Interviewer: The target is 50S ribosomal protein L7Ae from Piroplasmida: MSESTQNVEEPLVEESAYVSPIAKPRLGGKSLLRSLKLVKRAIAVEKLAKMNNTEGKGYSDLELTRLVKRGVQDVTKSLRKGATGIVLIASDVHPVDTVAHLPILCEELSLSYAYVTSKKILSDVCHSRRPTCVVLVVKPFNDFAKRISKLSDSDVSKLDYSELYNKVDVNIRKHHPFL

The starting minibinder is: MSEEEEAERERRIEEDFAVAWQLALRVLKRIREMKRNLGDREAVRKYGREAEKLLREFEKAFEKVKRDFPEQKNAINFLRRLLEKFRSELRRLQ

Modelled complex:
Amino acid sequence: MSESTQNVEEPLVEESAYVSPIAKPRLGGKSLLRSLKLVKRAIAVEKLAKMNNTEGKGYSDLELTRLVKRGVQDVTKSLRKGATGIVLIASDVHPVDTVAHLPILCEELSLSYAYVTSKKILSDVCHSRRPTCVVLVVKPFNDFAKRISKLSDSDVSKLDYSELYNKVDVNIRKHHPFL
Amino acid sequence: MSEEEEAERERRIEEDFAVAWQLALRVLKRIREMKRNLGDREAVRKYGREAEKLLREFEKAFEKVKRDFPEQKNAINFLRRLLEKFRSELRRLQ
Repeated sequence: MSESTQNVEEPLVEESAYVSPIAKPRLGGKSLLRSLKLVKRAIAVEKLAKMNNTEGKGYSDLELTRLVKRGVQDVTKSLRKGATGIVLIASDVHPVDTVAHLPILCEELSLSYAYVTSKKILSDVCHSRRPTCVVLVVKPFNDFAKRISKLSDSDVSKLDYSELYNKVDVNIRKHHPFL
Repeated sequence: MSEEEEAERERRIEEDFAVAWQLALRVLKRIREMKRNLGDREAVRKYGREAEKLLREFEKAFEKVKRDFPEQKNAINFLRRLLEKFRSELRRLQ
């Protein structure tokens, strides 16, 4: 077989050619993958917590249903009301002033923010058919692992994103020229 | 105006906006450092002087956006509110 066969895997970042001139810092490689995994875990916790609330079975935990904020309006509102977390912004949002206030707000609140490849990659991890310009992943609160474990009789410890959250947060802060 | 000319103008507005916007972040960083060091008058003065220098650069970049792209009302309003905010905060902290 030819050498071209060994390079069949496509890059994860082929979704858009446009990159906003304000999209700094932009996550790539392992940093990007960790941030997307962080979002996926937070959504998985939300889904499990919502199922418990809806079915009226077992442990109910309302805060665990509100771990991911989506969209410019909801993220902005949440940050102004004191939510803390990591803000992930799509690099391909146009016009640039659509999201330009978010890094400024994050800097004022001393919150981590970074850019990911595209709206498409954010919508994919959020299981949304609409483009998603920004998400906020809420910072783990007290007893996070314990409260997650109460959501299911099964071992759901892998859904606890506390360690992954800290790794992503530290990496953003170490490499962000404006924080 | 042709589609190509409109696209080029949009690229130029984004570039000029990004210059101003990045200067705004640098001003904000200095204001944040002033707030973190309120008990140290020398540090507040140092970061305040740095912020004032960067603010003058921001003002120049903002004036270029207003002059060259007066139709960009949302971008101009955004930068204007930042300028007003920075002036107010620097006045209060000094």

Designer: All structures and effects on binding here are computed by a model rather than measured.

Interviewer: The first mutant is L82V. In the binder's third helix, L82 rests against the target's I104. What does valine do there?

Designer: It is predicted to bind worse than the start. V82 only grazes I104, probably because a side chain one carbon shorter cannot reach far enough to keep that hydrophobic contact. Leucine stays.

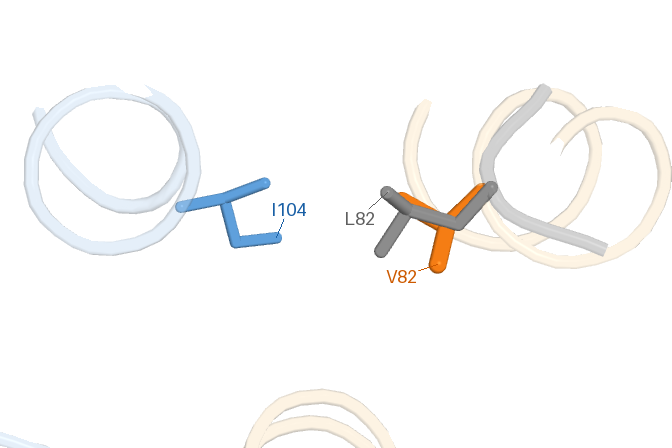
L82V beside target I104, with the old side chain in gray, the new one in orange and the target in blue. Only one of the repeated predictions is pictured each time, with dashes for its possible hydrogen bonds; the discussion ignores those that don't recur across predictions.

Interviewer: What about L82F, which replaces the same leucine facing I104 with a larger, aromatic residue?

Designer: That is predicted to diminish binding sharply. F82 still meets I104, while binder F17 loses target D97 and binder Q22 gains a hydrogen bond to the backbone of target P21. The ring may be too bulky to fit without disturbing other parts of the interface.

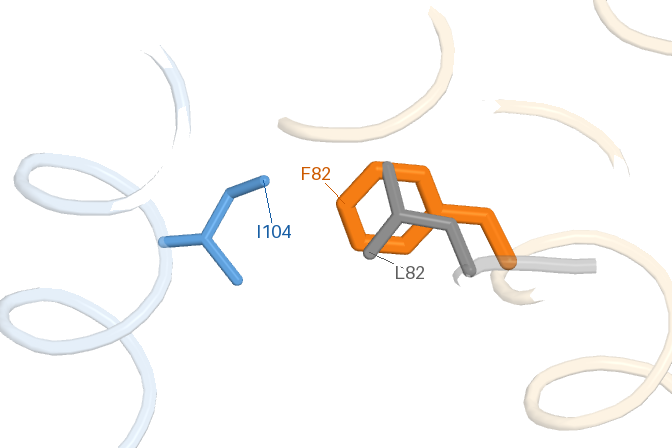
L82F with the target's I104.

Interviewer: In the binder's first helix, L25 lies against target I104 and F178. How does L25W fare?

Designer: It is predicted to be very harmful. W25 keeps F178 but trades I104 for target K24, and the binder shifts position. Binder L28 also loses I104, and binder W21 loses both its contact with target P103 and its hydrogen bond to the backbone of target A100. There is probably no room for tryptophan where the leucine sits.

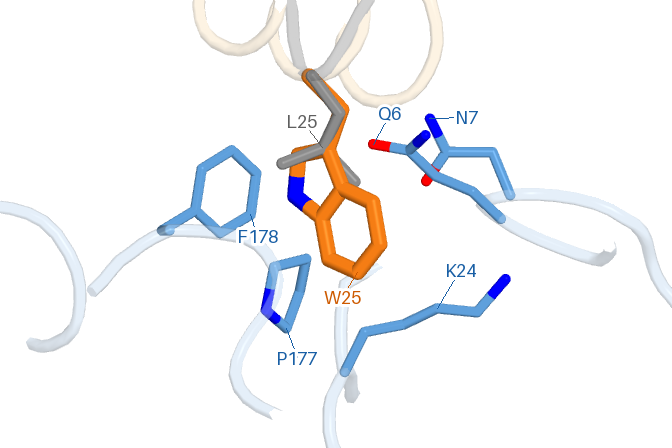
L25W, with the old binder laid onto the new pose, near target residues including K24, P177 and F178.

Interviewer: Earlier in that helix, E10 just brushes the target's H94. What happens with E10F?

Designer: Predicted binding is about the same, so the start remains the best design so far. F10 settles against target Y18 and H94, but binder E14 loses its hydrogen bond to H94. The gain and the loss may cancel.

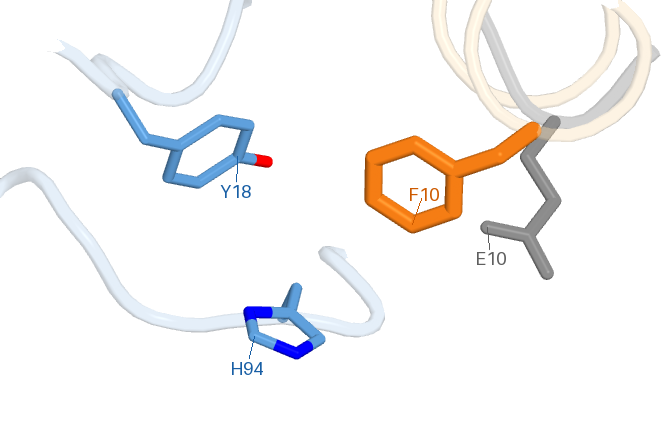
E10F with target Y18 and H94.

Interviewer: Binder L28, also in the first helix, touches I104, E107 and E108 on a target helix. What does L28H do?

Designer: This mutant is predicted to bind far worse. H28 keeps both glutamates but loses I104. Binder R32 also loses its hydrogen bond to the E107 backbone, although binder A75 picks up target D97. A flat, polar ring is probably a poor substitute for leucine against the nonpolar I104.

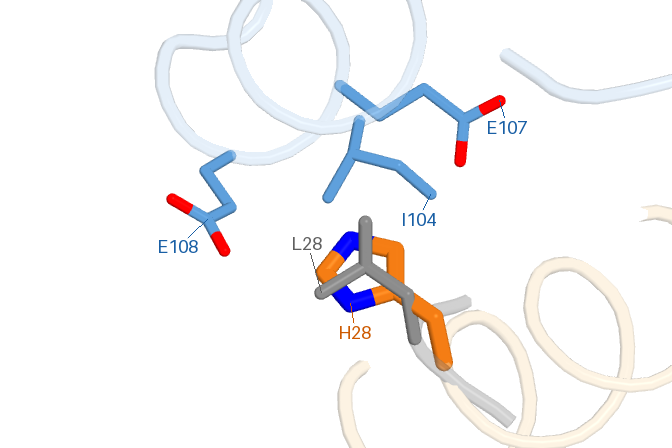
L28H with target I104, E107 and E108.

Interviewer: E14, in the binder's first helix, hydrogen bonds to target Y18 and H94 and lies against Y18, P21 and V96. What about E14L?

Designer: The edit is predicted to diminish binding greatly. L14 still touches Y18, P21 and V96, but its side chain cannot form either hydrogen bond. That suggests the carboxylate matters here, and that covering the same surface is not enough.

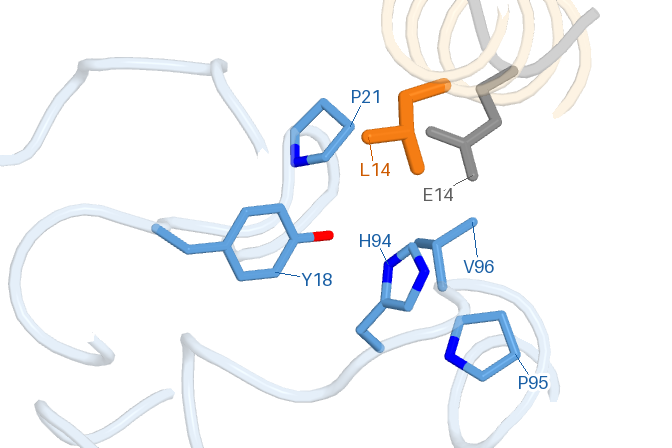
E14L among target Y18, P21, H94, P95 and V96.

Interviewer: Farther along that helix, R32 forms a salt bridge with target E107 and a hydrogen bond to its backbone. How does R32M compare with the start?

Designer: It is predicted to boost binding, and this mutant becomes the best design so far. M32 gives up both polar links and leans on target E108. Elsewhere, binder Q22 hydrogen bonds to the backbone of target P21, and binder K29 reaches target F178. Surface salt bridges often add little because water competes for the charges, so the new contacts may outweigh the old.

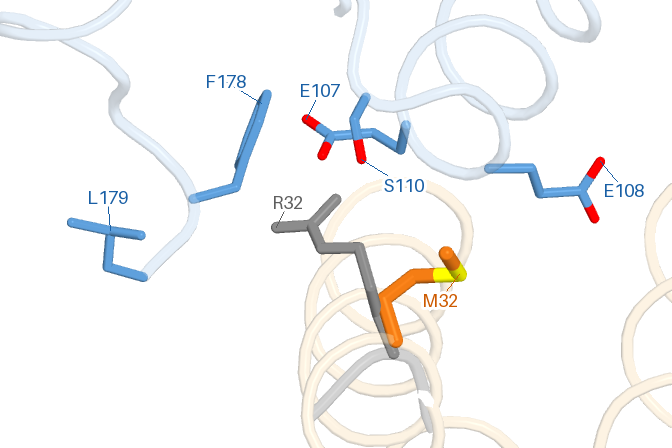
R32M with target E107, E108, S110, F178 and L179.

Interviewer: With R32M carried forward, what does E33A do? That neighboring binder glutamate has no lasting contact with the target.

Designer: It is predicted to be harmless but brings no gain, so it is not kept. A33 makes no lasting contact either, which probably explains why the edit matters so little.

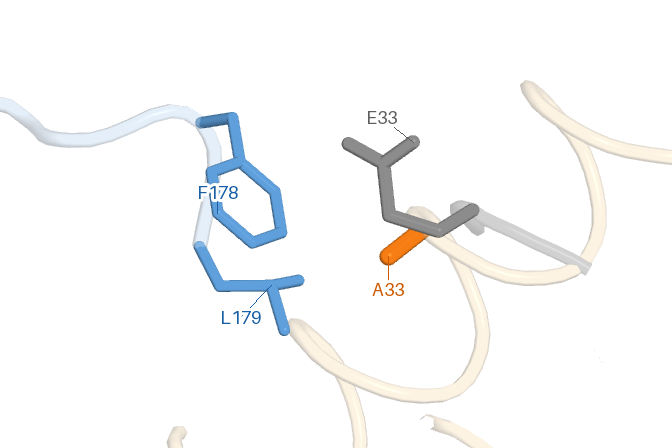
E33A with the target's F178 and L179.

Interviewer: Q22, in the binder's first helix, now bonds to the backbone of target P21. And Q22M?

Designer: Binding is predicted to stay roughly level, and glutamine remains. M22 loses the hydrogen bond and instead touches target I22, K24 and F178. It looks like an even exchange of a polar link for nonpolar contact.

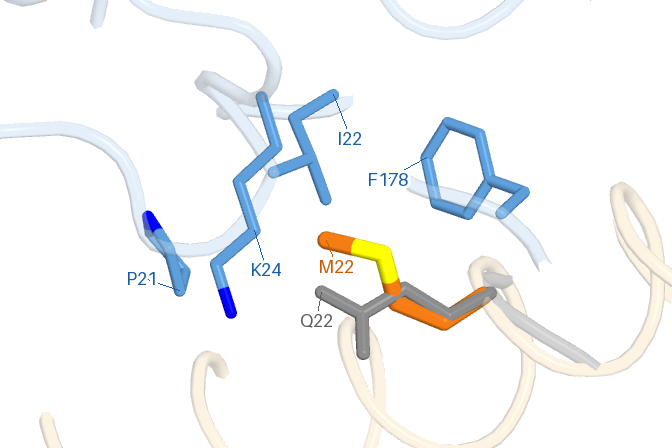
Q22M with target P21, I22, K24 and F178.

Interviewer: In the best design so far, binder E14 bonds to target Y18 and H94 and touches Y18 and V96. What happens with the small, polar replacement E14T?

Designer: It is predicted to be harmful. T14 touches only target P21. Threonine can form hydrogen bonds, but it is probably too short to reach the glutamate's partners.

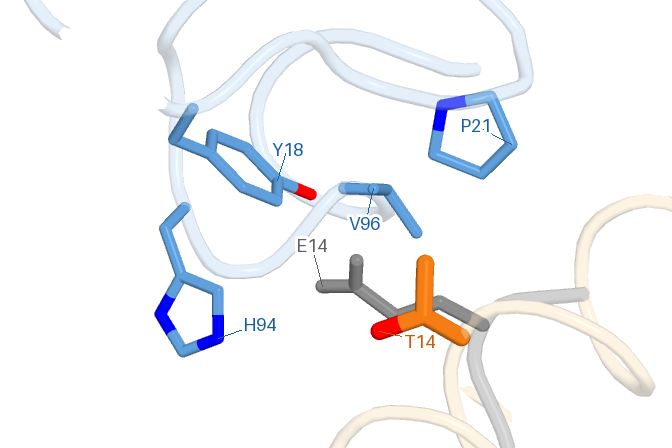
E14T with target Y18, P21, H94 and V96.

Interviewer: Back in the third helix, how does L82H affect the binder's hold on target I104?

Designer: The mutant is predicted to bind worse. H82 still touches I104, binder F78 now does too, and binder L25 adds target P103, so the contacts alone do not explain it. Taken with valine and phenylalanine, it suggests that this site prefers both the shape and the nonpolar character of leucine.

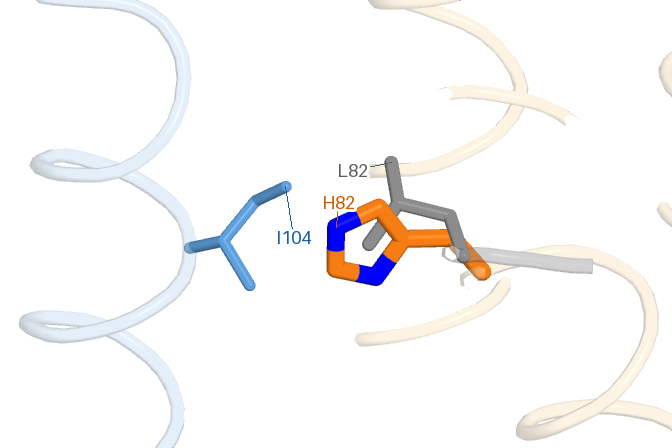
L82H beside target I104.

Interviewer: E14I puts isoleucine in place of the binder glutamate that bonds to target Y18 and H94. What is the result?

Designer: A large loss of binding is predicted. I14 has neither hydrogen bond and meets only target P21. Leucine, threonine and isoleucine all give up those bonds, which points to them as the likely reason glutamate is preferred.

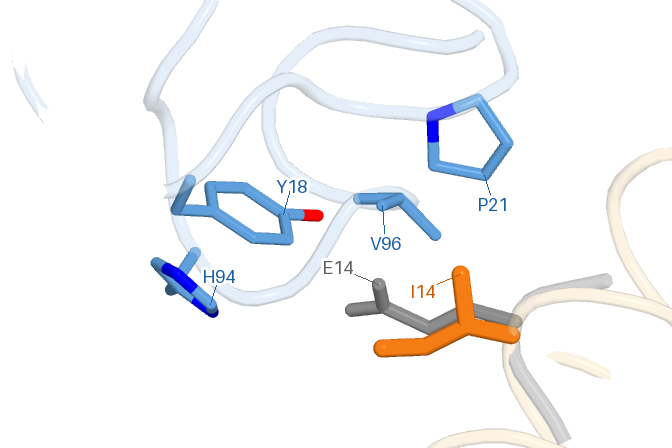
E14I among target Y18, P21, H94 and V96.

Interviewer: And L28N, where the binder's leucine sits against target I104, E107 and E108?

Designer: That is predicted to diminish binding. N28 only skims I104 and E108. Binder Q22 loses its bond to target P21, and binder K29 loses target F178. As with histidine, a polar side chain seems unable to replace leucine's snug fit against I104.

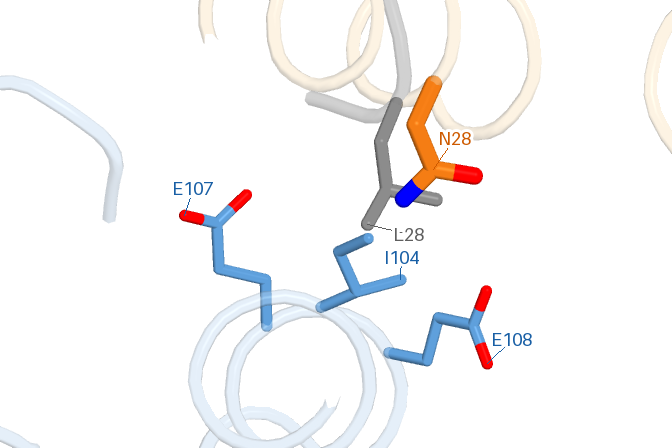
L28N with target I104, E107 and E108.

Interviewer: Binder R26 makes only glancing contact with target L179. What does R26P do, placing proline within the first helix?

Designer: It is predicted to be harmless, with no gain, so arginine stays. P26 has no lasting target contact, while binder W21 and F78 both pick up target I104. Proline usually strains a helix because it lacks a backbone hydrogen to donate, and the contacts do not show why it is tolerated here.

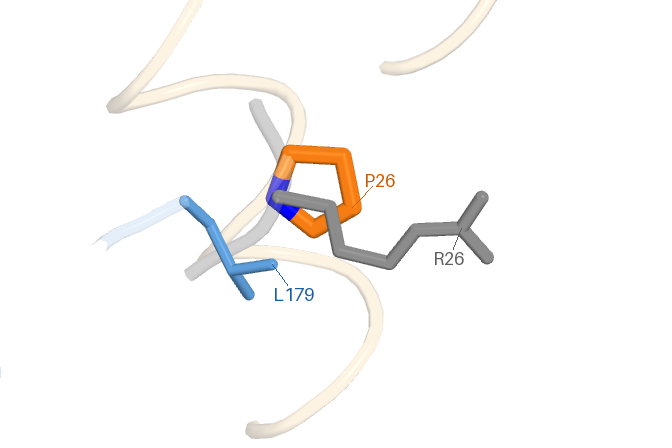
R26P with the target's L179.

Interviewer: F78, in the binder's third helix, lies against target A100 and H101. How does F78I fare?

Designer: It is predicted to bind worse. I78 touches target D97 instead. Binder W21 gains target I104 and binder R26 gains target F178, but binder E14 loses target V96, binder F17 loses A100, and W21 loses its bond to the A100 backbone. The phenyl ring's reach may help seat both binder helices around A100.

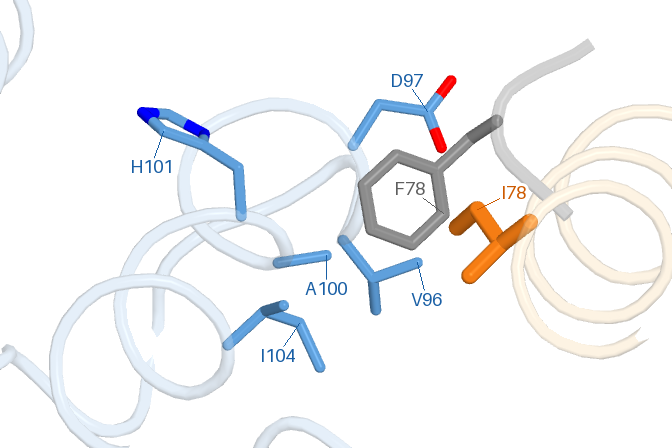
F78I with target V96, D97, A100, H101 and I104.

Interviewer: W21, in the binder's first helix, touches target I22, A100 and P103 and hydrogen bonds to the A100 backbone. What about W21H?

Designer: The edit is predicted to be helpful, and it joins R32M in the best design so far. H21 keeps all those contacts, including the hydrogen bond, for which histidine, like tryptophan, offers a ring NH. Binder F17 gains I22, binder L25 gains P103 and binder R26 gains target F178, though binder Q22 loses its bond to target P21. The smaller ring may let its neighbors settle closer.

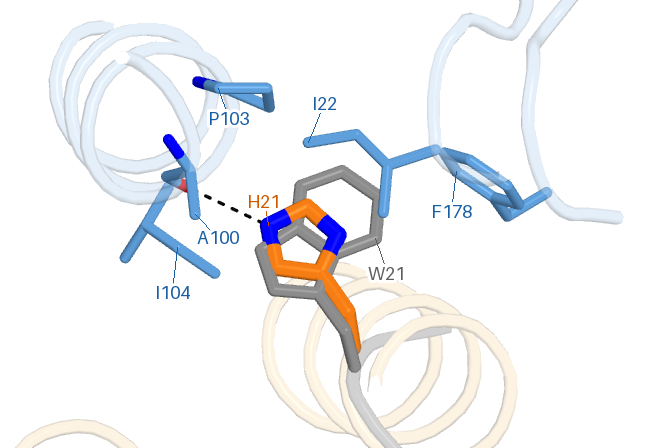
W21H with target I22, A100, P103, I104 and F178.

Interviewer: Now that binder R26 rests on target F178, what does R26M do?

Designer: Predicted binding is essentially unchanged, so the edit is left out. M26 touches F178 as well, suggesting that either long side chain can supply this contact and that the charge matters little.

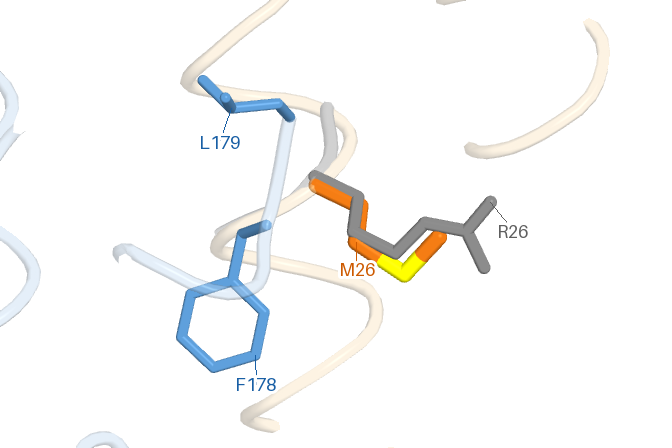
R26M with target F178 and L179.

Interviewer: Which design ranks best overall?

Designer: W21H/R32M, which is predicted to bind far better than the start and has a confidently modelled interface. Its sequence is: MSEEEEAERERRIEEDFAVAHQLALRVLKRIMEMKRNLGDREAVRKYGREAEKLLREFEKAFEKVKRDFPEQKNAINFLRRLLEKFRSELRRLQ

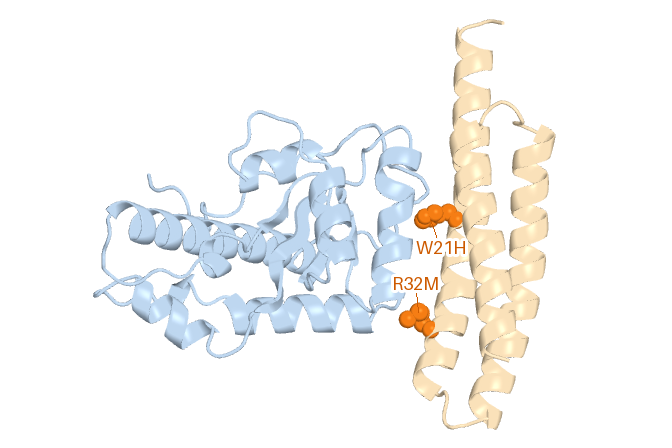
The whole final complex, with the target in pale blue, the binder in pale orange and the W21H/R32M side chains as orange spheres.

Interviewer: What does this target want from a binder?

Designer: The predictions favor well-fitted, mostly nonpolar side chains along the target's helical stretch from V96 to E108. Leucine suits binder positions 25, 28 and 82, which surround target I104, while binder F17 and F78 flank target A100. At binder position 32, methionine against target E108 is preferred to arginine paired with E107.

They also favor specific polar groups: glutamate at binder position 14, reaching target loop residues Y18 and H94, and histidine at 21, bonding to the A100 backbone with less bulk than tryptophan. Binder A18 touches target P21, binder R36 bonds to target S110, and binder K85 pairs with target E108, but these three, like F17, are not varied, so their importance is uncertain.

The edits to avoid, by these predictions, are large aromatics at binder positions 25 and 82, polar residues at 28 and 82, valine at 82, isoleucine at 78, and replacements that remove the hydrogen bonds at 14. Binder positions 10, 22, 26 and 33 tolerate the edits tried, with no predicted gain.